Reading a Minibinder Interface on a YokE-like PH Domain

The binder covers a helix on the target that mixes hydrophobic side chains with arginines, along with the neighboring strands and loops. The target is a YokE-like PH domain-containing protein from Kocuria, and the binder is a helical miniprotein of 78 residues. All structures and outcomes here come from computer prediction, and none has been checked by experiment.

Target sequence: MREDLTAACRPLGVIQRVVLREQLRRAEVLLDPAETVQVLAPGWWRGRRTLVVVTTSRLLLVRRELGCSTRDQVTYPLRGIGTLRVQACPPEGVRFRVSVGLDLEEFSVTRHVGLVEHALRGARS

Starting binder: EKVFEFDEEETKELLSEEEFKEFLKLAKEIGYYYYEEGSLEKAEEIIKEFGFDFPFDEEDKEMLRAFMEFAAELLANQ

A model of the two together, with the target as the first chain:
């Protein structure tokens, strides 16, 4: 596993890393050699537990794959993110609503919320 | 039909040696409550405290059952 991805998941507990192993492997396949993982966090996207990854260039949302469908992952260039709204939504965590071009995307983050927000806001500038 | 499967060798590759020891300690506790005391609720509390944030959907429940079976196998192999 890439060193930057390994370092980013160390703050996760050992159980959560084992549970998210499939999403972590899938995120590794999606990552370009030129980008670096800044933060990853567990969360929710479209009704399922999701690994949220912010790199130097992209936002990745990766759910557990069901079959061979690509519906269980999406990537967005950070430069394409227009607005970012962050709202506390207990008990689900913190809801992120982002615009990407004409699209609106919504996901929730349960840990590392401030790091995710910082990475998304910083990369846009 | 199992949708989720866990493997001891794969887990060892994912974790450092010290992290795997911590994982085994937690797995023994989970397996104890799940199989020896029959307390699904207590086993889930431990898993949630160390691995899951709310809300908790049906896919998470299936994964937890598979994880508890894996933990019990590790306990039996001690």
């Amino acid at each position: 596993m890439r060193e930057d991805l390994t370092a980013a998941c160390r703050p996760l507990g050992v159980i959560q890393r084992v549970v998210l192993r499939e999403q972590l492997r899938r995120a590794e396949v999606l990552l370009d050699p030129a980008e670096t993982v800044q933060v990853l966090a567990p969360g929710w996207w479209r009704g399922r537990r999701t690994l949220v990854v912010v790199t130097t260039s992209r936002l990745l949302l990766v759910r557990r794959e069901l079959g061979c469908s690509t519906r269980d992952q999406v990537t967005y260039p950070l430069r394409g993110i227009g607005t970012l709204r962050v709202q506390a939504c207990p008990p689900e965590g913190v809801r992120f609503r982002v615009s990407v071009g004409l699209d609106l995307e919504e996901f929730s983050v349960t840990r590392h919320v401030g790091l995710v927000e910082h990475a998304l806001r910083g990369a846009r500038s | 039909e199992k949708v989720f499967e866990f493997d001891e060798e794969e887990t060892k590759e994912l974790l450092s040696e010290e992290e795997f020891k911590e994982f085994l300690k937690l797995a023994k506790e989970i397996g104890y409550y799940y199989y020896e005391e029959g307390s699904l609720e207590k086993a889930e509390e431990i898993i949630k405290e160390f691995g899951f944030d709310f809300p908790f959907d049906e896919e998470d429940k299936e994964m937890l059952r598979a994880f508890m079976e894996f933990a019990a196998e590790l306990l039996a192999n001690q």

Each mutant is compared with the parent sequence, meaning the best design so far. Substitutions always refer to the binder.

Problem: What does L14A, in the binder's first helix, do?

Solution: Predicted affinity decreases sharply. Leu14 rests against the target's Arg17 and Val18, whereas the alanine mutant cannot be placed with confidence. A methyl group is probably too small to cover this patch.

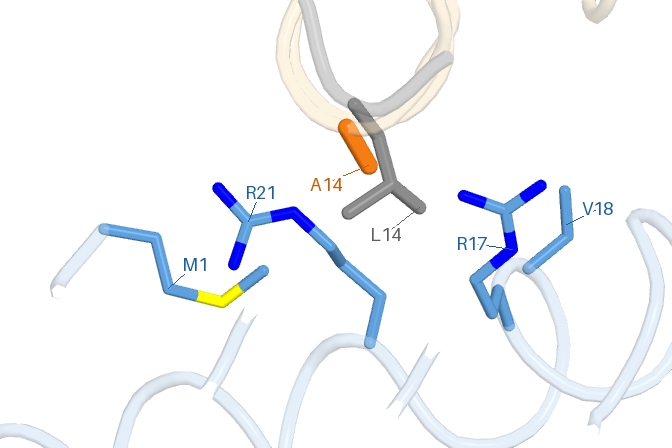
L14A near target Arg17, Val18 and Arg21, with the old side chain gray, the new one orange and target residues blue. The close-ups each come from a single predicted structure, whose polar contacts are dashed; the discussion ignores those that don't recur across predictions.

Problem: How does F56L, in a loop, fare with D60A, in the fourth helix?

Solution: The mutant underperforms in silico, and its binding position is uncertain. Phe56 has no lasting target contact, but Asp60 forms a salt bridge with the target's Arg49 that alanine cannot make. That loss may matter, though the substitutions are not tested separately.

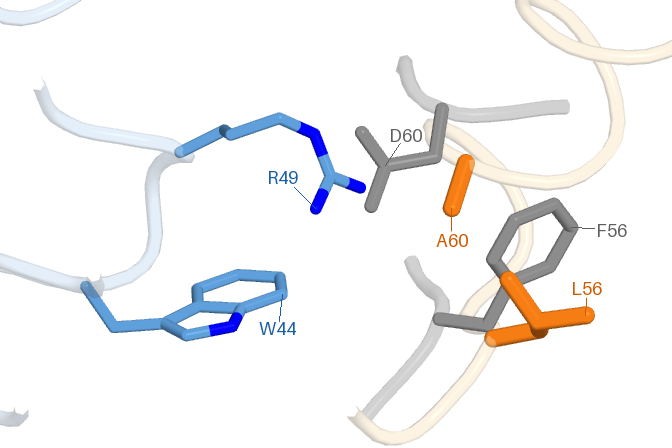
F56L and D60A near target Trp44 and Arg49.

Problem: What follows from P55V, in the same loop?

Solution: Predicted affinity is essentially unchanged. Pro55 lies against the target's Trp44, while valine only grazes Trp44 and Arg49. New packing elsewhere, including binder Phe54 on target Pro91, may compensate. The parent sequence stays.

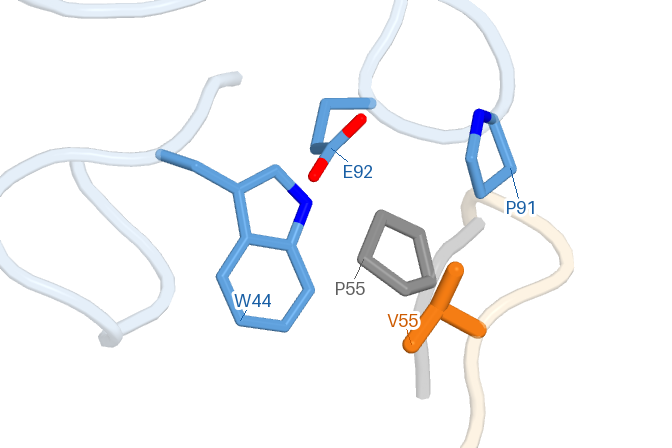
P55V near target Trp44, Pro91 and Glu92.

Problem: What happens when E22G, in the second helix, joins the loop substitution F54R?

Solution: The mutant is less likely to bind, by the model, and no reliable complex emerges. Glu22 packs against the target's Val14, and Phe54 skims Trp44, Pro91, Glu92 and Thr110. Glycine may loosen the helix, or arginine may suit this arginine-rich surface poorly.

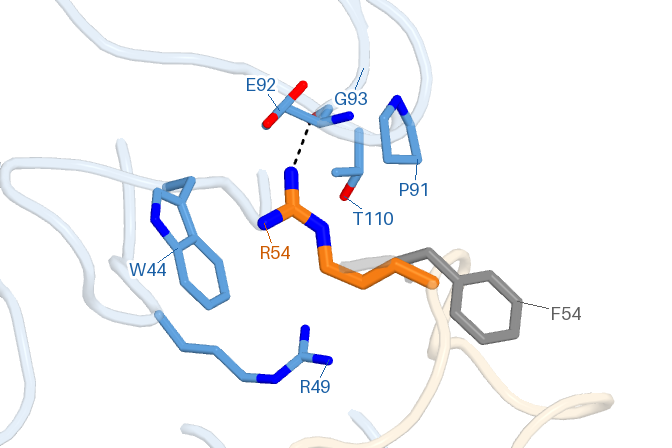
F54R near target Trp44, Arg49, Pro91, Glu92 and Thr110.

Problem: What is the effect of E10K, in the first helix?

Solution: Predicted affinity decreases. Glu10 forms salt bridges with the target's Arg21 and Arg25. Lysine presumably turns that attraction into repulsion, and the mutant has no dependable placement.

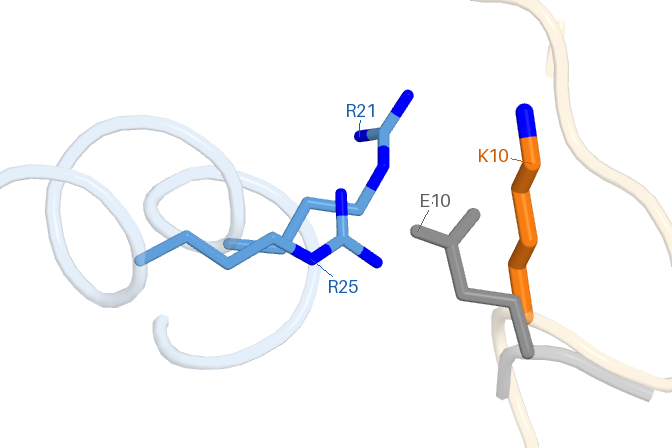
E10K near target Arg21 and Arg25.

Problem: How do two histidines, L14H and F54H, compare with the parent sequence?

Solution: They underperform in silico, leaving the complex poorly defined. Histidine is more polar than leucine and may sit badly against the target's Arg17 and Val18. Phe54 touches the target only lightly, but its replacement could also contribute.

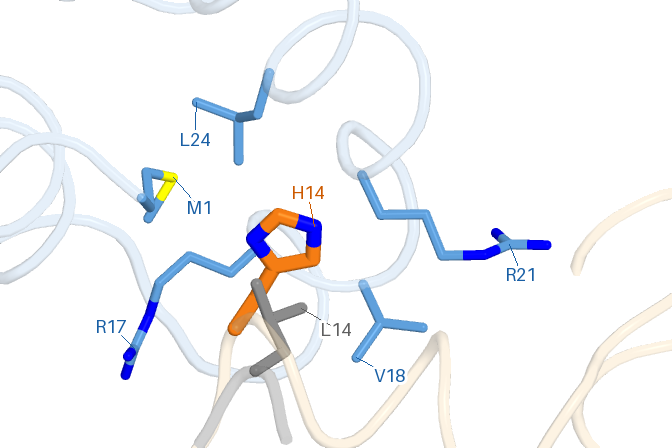
L14H near target Arg17, Val18 and Arg21.

Problem: What comes of combining E10L with D60E?

Solution: By the model, binding becomes far less likely, with no trustworthy arrangement of the chains. Leucine cannot pair with the target's Arg21 and Arg25 as Glu10 does. Glutamate keeps Asp60's charge, but its extra length may misalign the salt bridge to target Arg49. Either could be responsible.

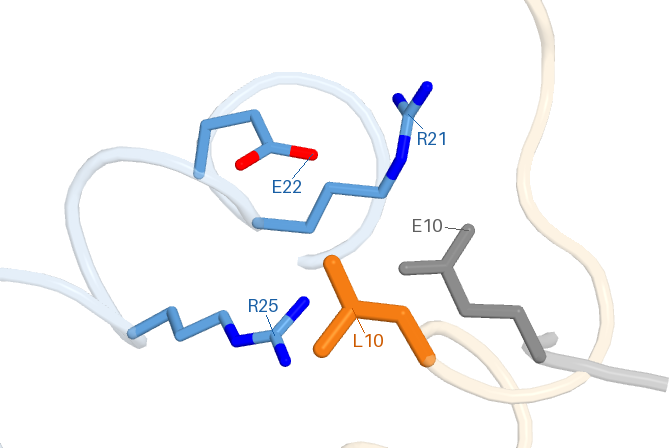
E10L near target Arg21 and Arg25.

Problem: And if the loop substitution F6M accompanies E10Q?

Solution: The mutant performs about level in silico and is not kept. Methionine only brushes the target's Val18 and Arg21, where Phe6 packs. Gln10 trades the salt bridges for a hydrogen bond and packing with target Arg25. Position 10 thus seems able to go uncharged if it still accepts a hydrogen bond.

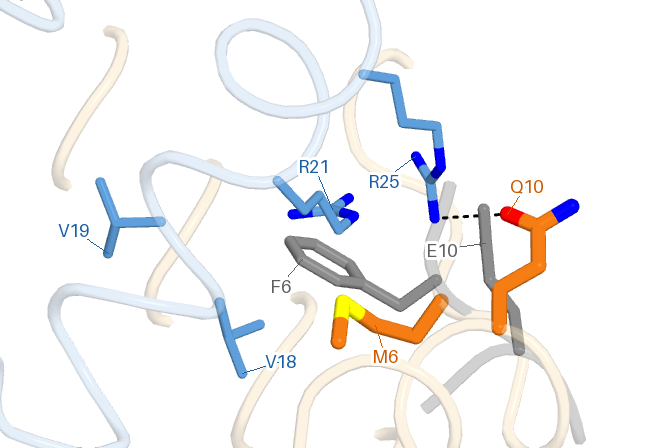
F6M and E10Q near target Val18, Arg21 and Arg25.

Problem: What does F50K, in the third helix, do alongside F54P?

Solution: Predicted affinity increases, and this mutant becomes the parent sequence. Lys50 packs against the target's Ile15 as phenylalanine did, presumably through its hydrocarbon stem. Pro54 lightly touches target Arg49 and Pro91 and may stiffen the loop. Neither can be credited alone.

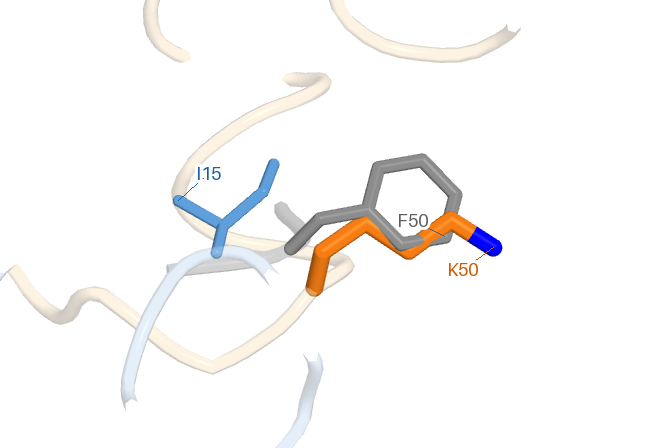
F50K beside target Ile15.

Problem: How does F67D, in the fourth helix, affect the design?

Solution: It underperforms in silico. Phe67 covers the target's Ile15 and Val18, whereas aspartate forms a salt bridge with Arg21. Binder Glu5 and Phe6 both lose their hold on that arginine, and Phe6 also leaves Val18. The new ion pair apparently cannot repay these losses.

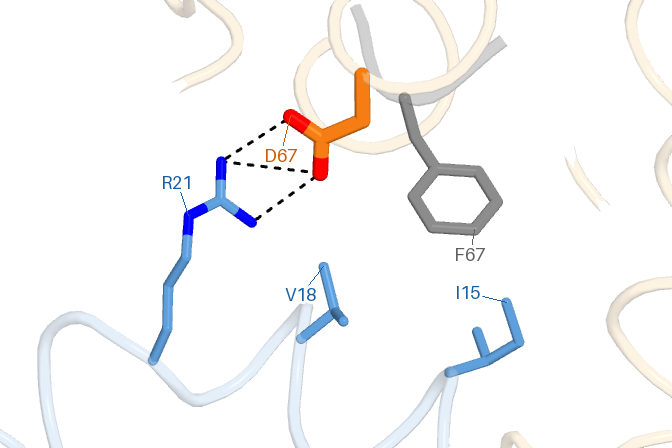
F67D near target Ile15, Val18 and Arg21.

Problem: What results from L26I, in the second helix, with E62I, in the fourth?

Solution: The mutant is more likely to bind, by the model, and both substitutions are carried forward. Ile26 keeps leucine's contact with the target's Ile15, while position 62 makes no steady contact before or after. Binder Leu14 and Phe23 regain target Val18 and Val14, respectively, though other contacts lapse. Subtle repacking may help, but the cause is unresolved.

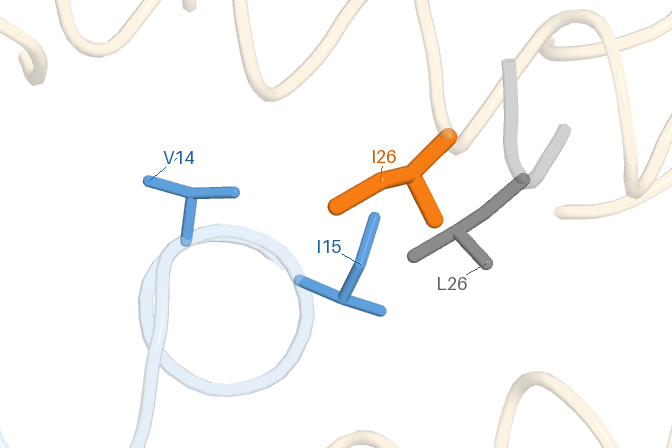
L26I beside target Val14 and Ile15.

Problem: What does K2E do, in the binder's opening loop?

Solution: Predicted affinity decreases. Lys2 donates a hydrogen bond to the backbone of the target's Glu65. Glutamate instead forms salt bridges with target Arg48 and Arg64, while binder Asp60 loses its own bridge to Arg64. The new acid may simply compete for an arginine that already has a partner.

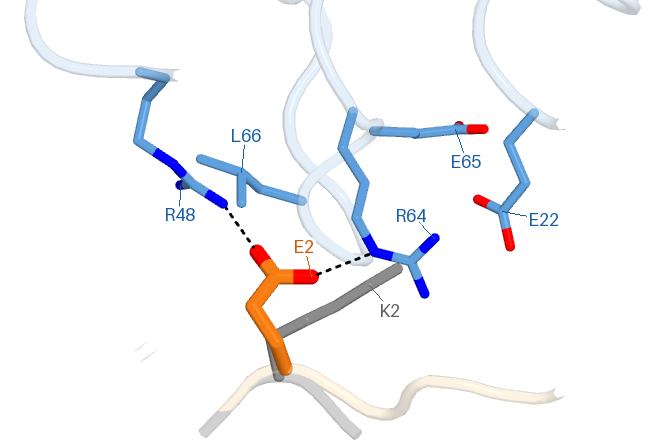
K2E near target Arg48, Arg64 and Glu65.

Problem: How do the loop substitutions E5D and L15A fare together?

Solution: They underperform in silico. Asp5 preserves Glu5's backbone hydrogen bond to the target's Arg21. Ala15, however, scarcely reaches target Val14, where leucine packs, and binder Glu22 loses Val14 too. Thinner coverage of this valine is a plausible cause, though neither substitution is isolated.

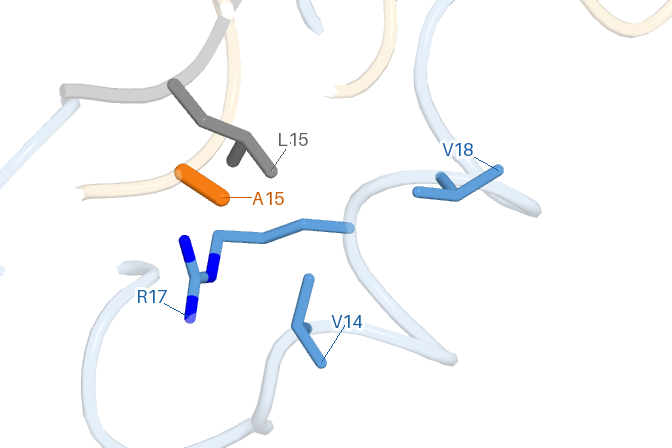
L15A near target Val14, Arg17 and Val18.

Problem: What about F4M, in the opening loop, with E59K, in the fourth helix?

Solution: The model makes this mutant less likely to bind. Phe4 leans on the target's Arg64, and Glu59 forms salt bridges with Arg48 and Arg64. Methionine keeps no stable contact, and lysine merely skims target Arg64 and Glu65. Lost packing and reversed charge could both contribute.

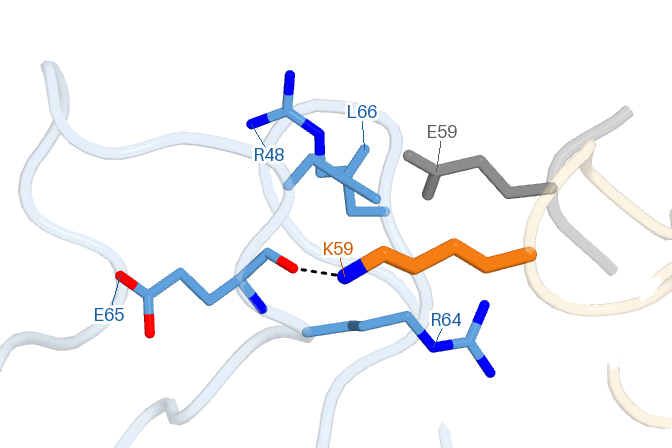
E59K near target Arg48, Arg64 and Glu65.

Problem: How does P55I behave in the current parent sequence?

Solution: Predicted affinity decreases. Pro55 now packs against the target's Pro91 and Glu92 and makes a backbone hydrogen bond to Arg49, while isoleucine only grazes Arg49. Binder Asp53 gains a salt bridge to Arg49 but loses its backbone bond there and its bridge to target Arg111. Valine was tolerated earlier, so isoleucine's extra bulk or the changed loop, now containing Pro54, may explain the difference.

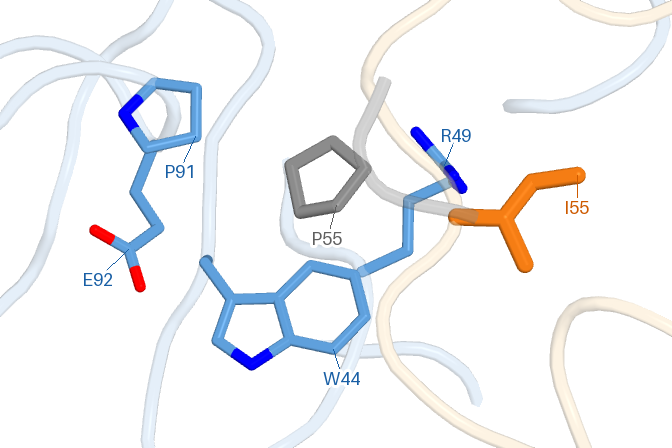
P55I near target Trp44, Arg49, Pro91 and Glu92.

Problem: What does L64A, in the fourth helix, do?

Solution: It outperforms the parent sequence by a wide margin in silico and replaces it. Neither leucine nor alanine holds a contact with the target. Binder Asp53 takes over from Gly51 in hydrogen bonding to target Gln16, and Pro55 returns to target Trp44. The smaller side chain may let the binder settle differently, but the contacts alone do not explain so large a gain.

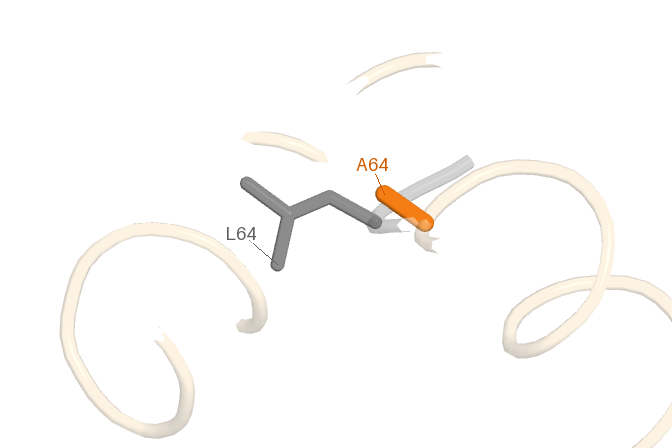
L64A, with no target residue close enough to be drawn.

Problem: What happens with E22S and K50P, in the second and third helices?

Solution: Predicted affinity decreases steeply. Serine gives up Glu22's packing on the target's Val14. Pro50 still touches target Ile15, but proline lacks the backbone NH used in helical hydrogen bonds and may distort the fold. Binder Leu14 also loses target Val18. The two substitutions' effects cannot be separated.

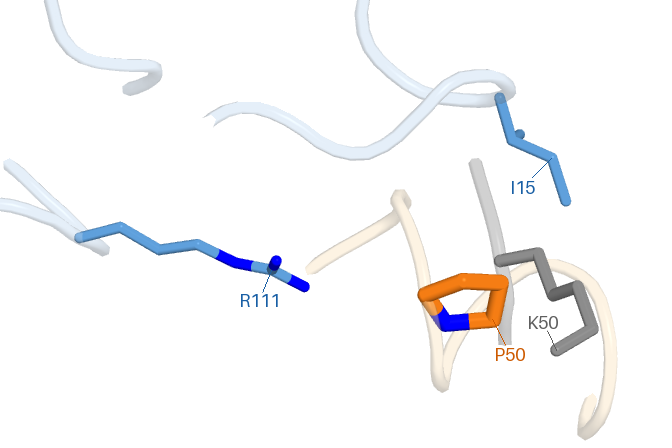
K50P near target Ile15 and Arg111.

The best design carries L26I, F50K, F54P, E62I and L64A. It far outperforms the starting binder in silico, and its interface is predicted with confidence.

Final binder: EKVFEFDEEETKELLSEEEFKEFLKIAKEIGYYYYEEGSLEKAEEIIKEKGFDPPFDEEDKIMARAFMEFAAELLANQ

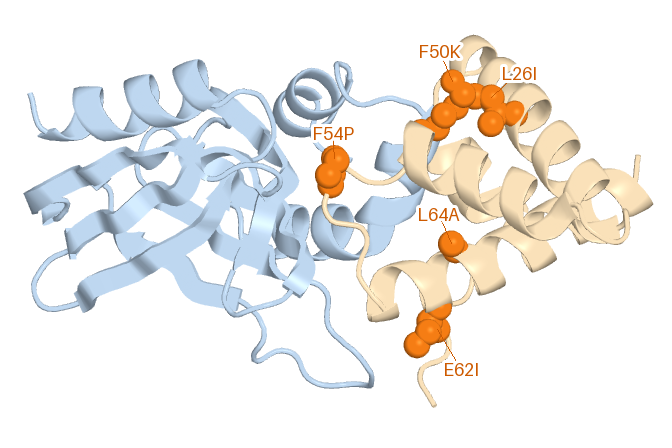
The final complex, with the target pale blue, the binder pale orange and side chains that differ from the start as orange spheres.

The predictions favor a binder that covers the target's Val14, Ile15, Val18 and Val19 with substantial hydrophobic side chains. Binder Leu14, Leu15, Phe23, Ile26, Phe52, Met63 and Phe67 supply these, helped by the stems of Glu22 and Lys50.

Around that patch, they favor acids facing the target's arginines: Glu10 for Arg21 and Arg25, Asp53 for Arg111, Glu59 for Arg48 and Arg64, and Asp60 for Arg49 and Arg64. Glutamine also appears acceptable at binder position 10. The preferred binder keeps Lys2, has prolines at 54 and 55, and carries a small alanine at 64, away from the target.

The predictions argue against shrinking the hydrophobic anchors, putting lysine opposite the arginines, or adding salt bridges at the expense of existing packing and hydrogen bonds.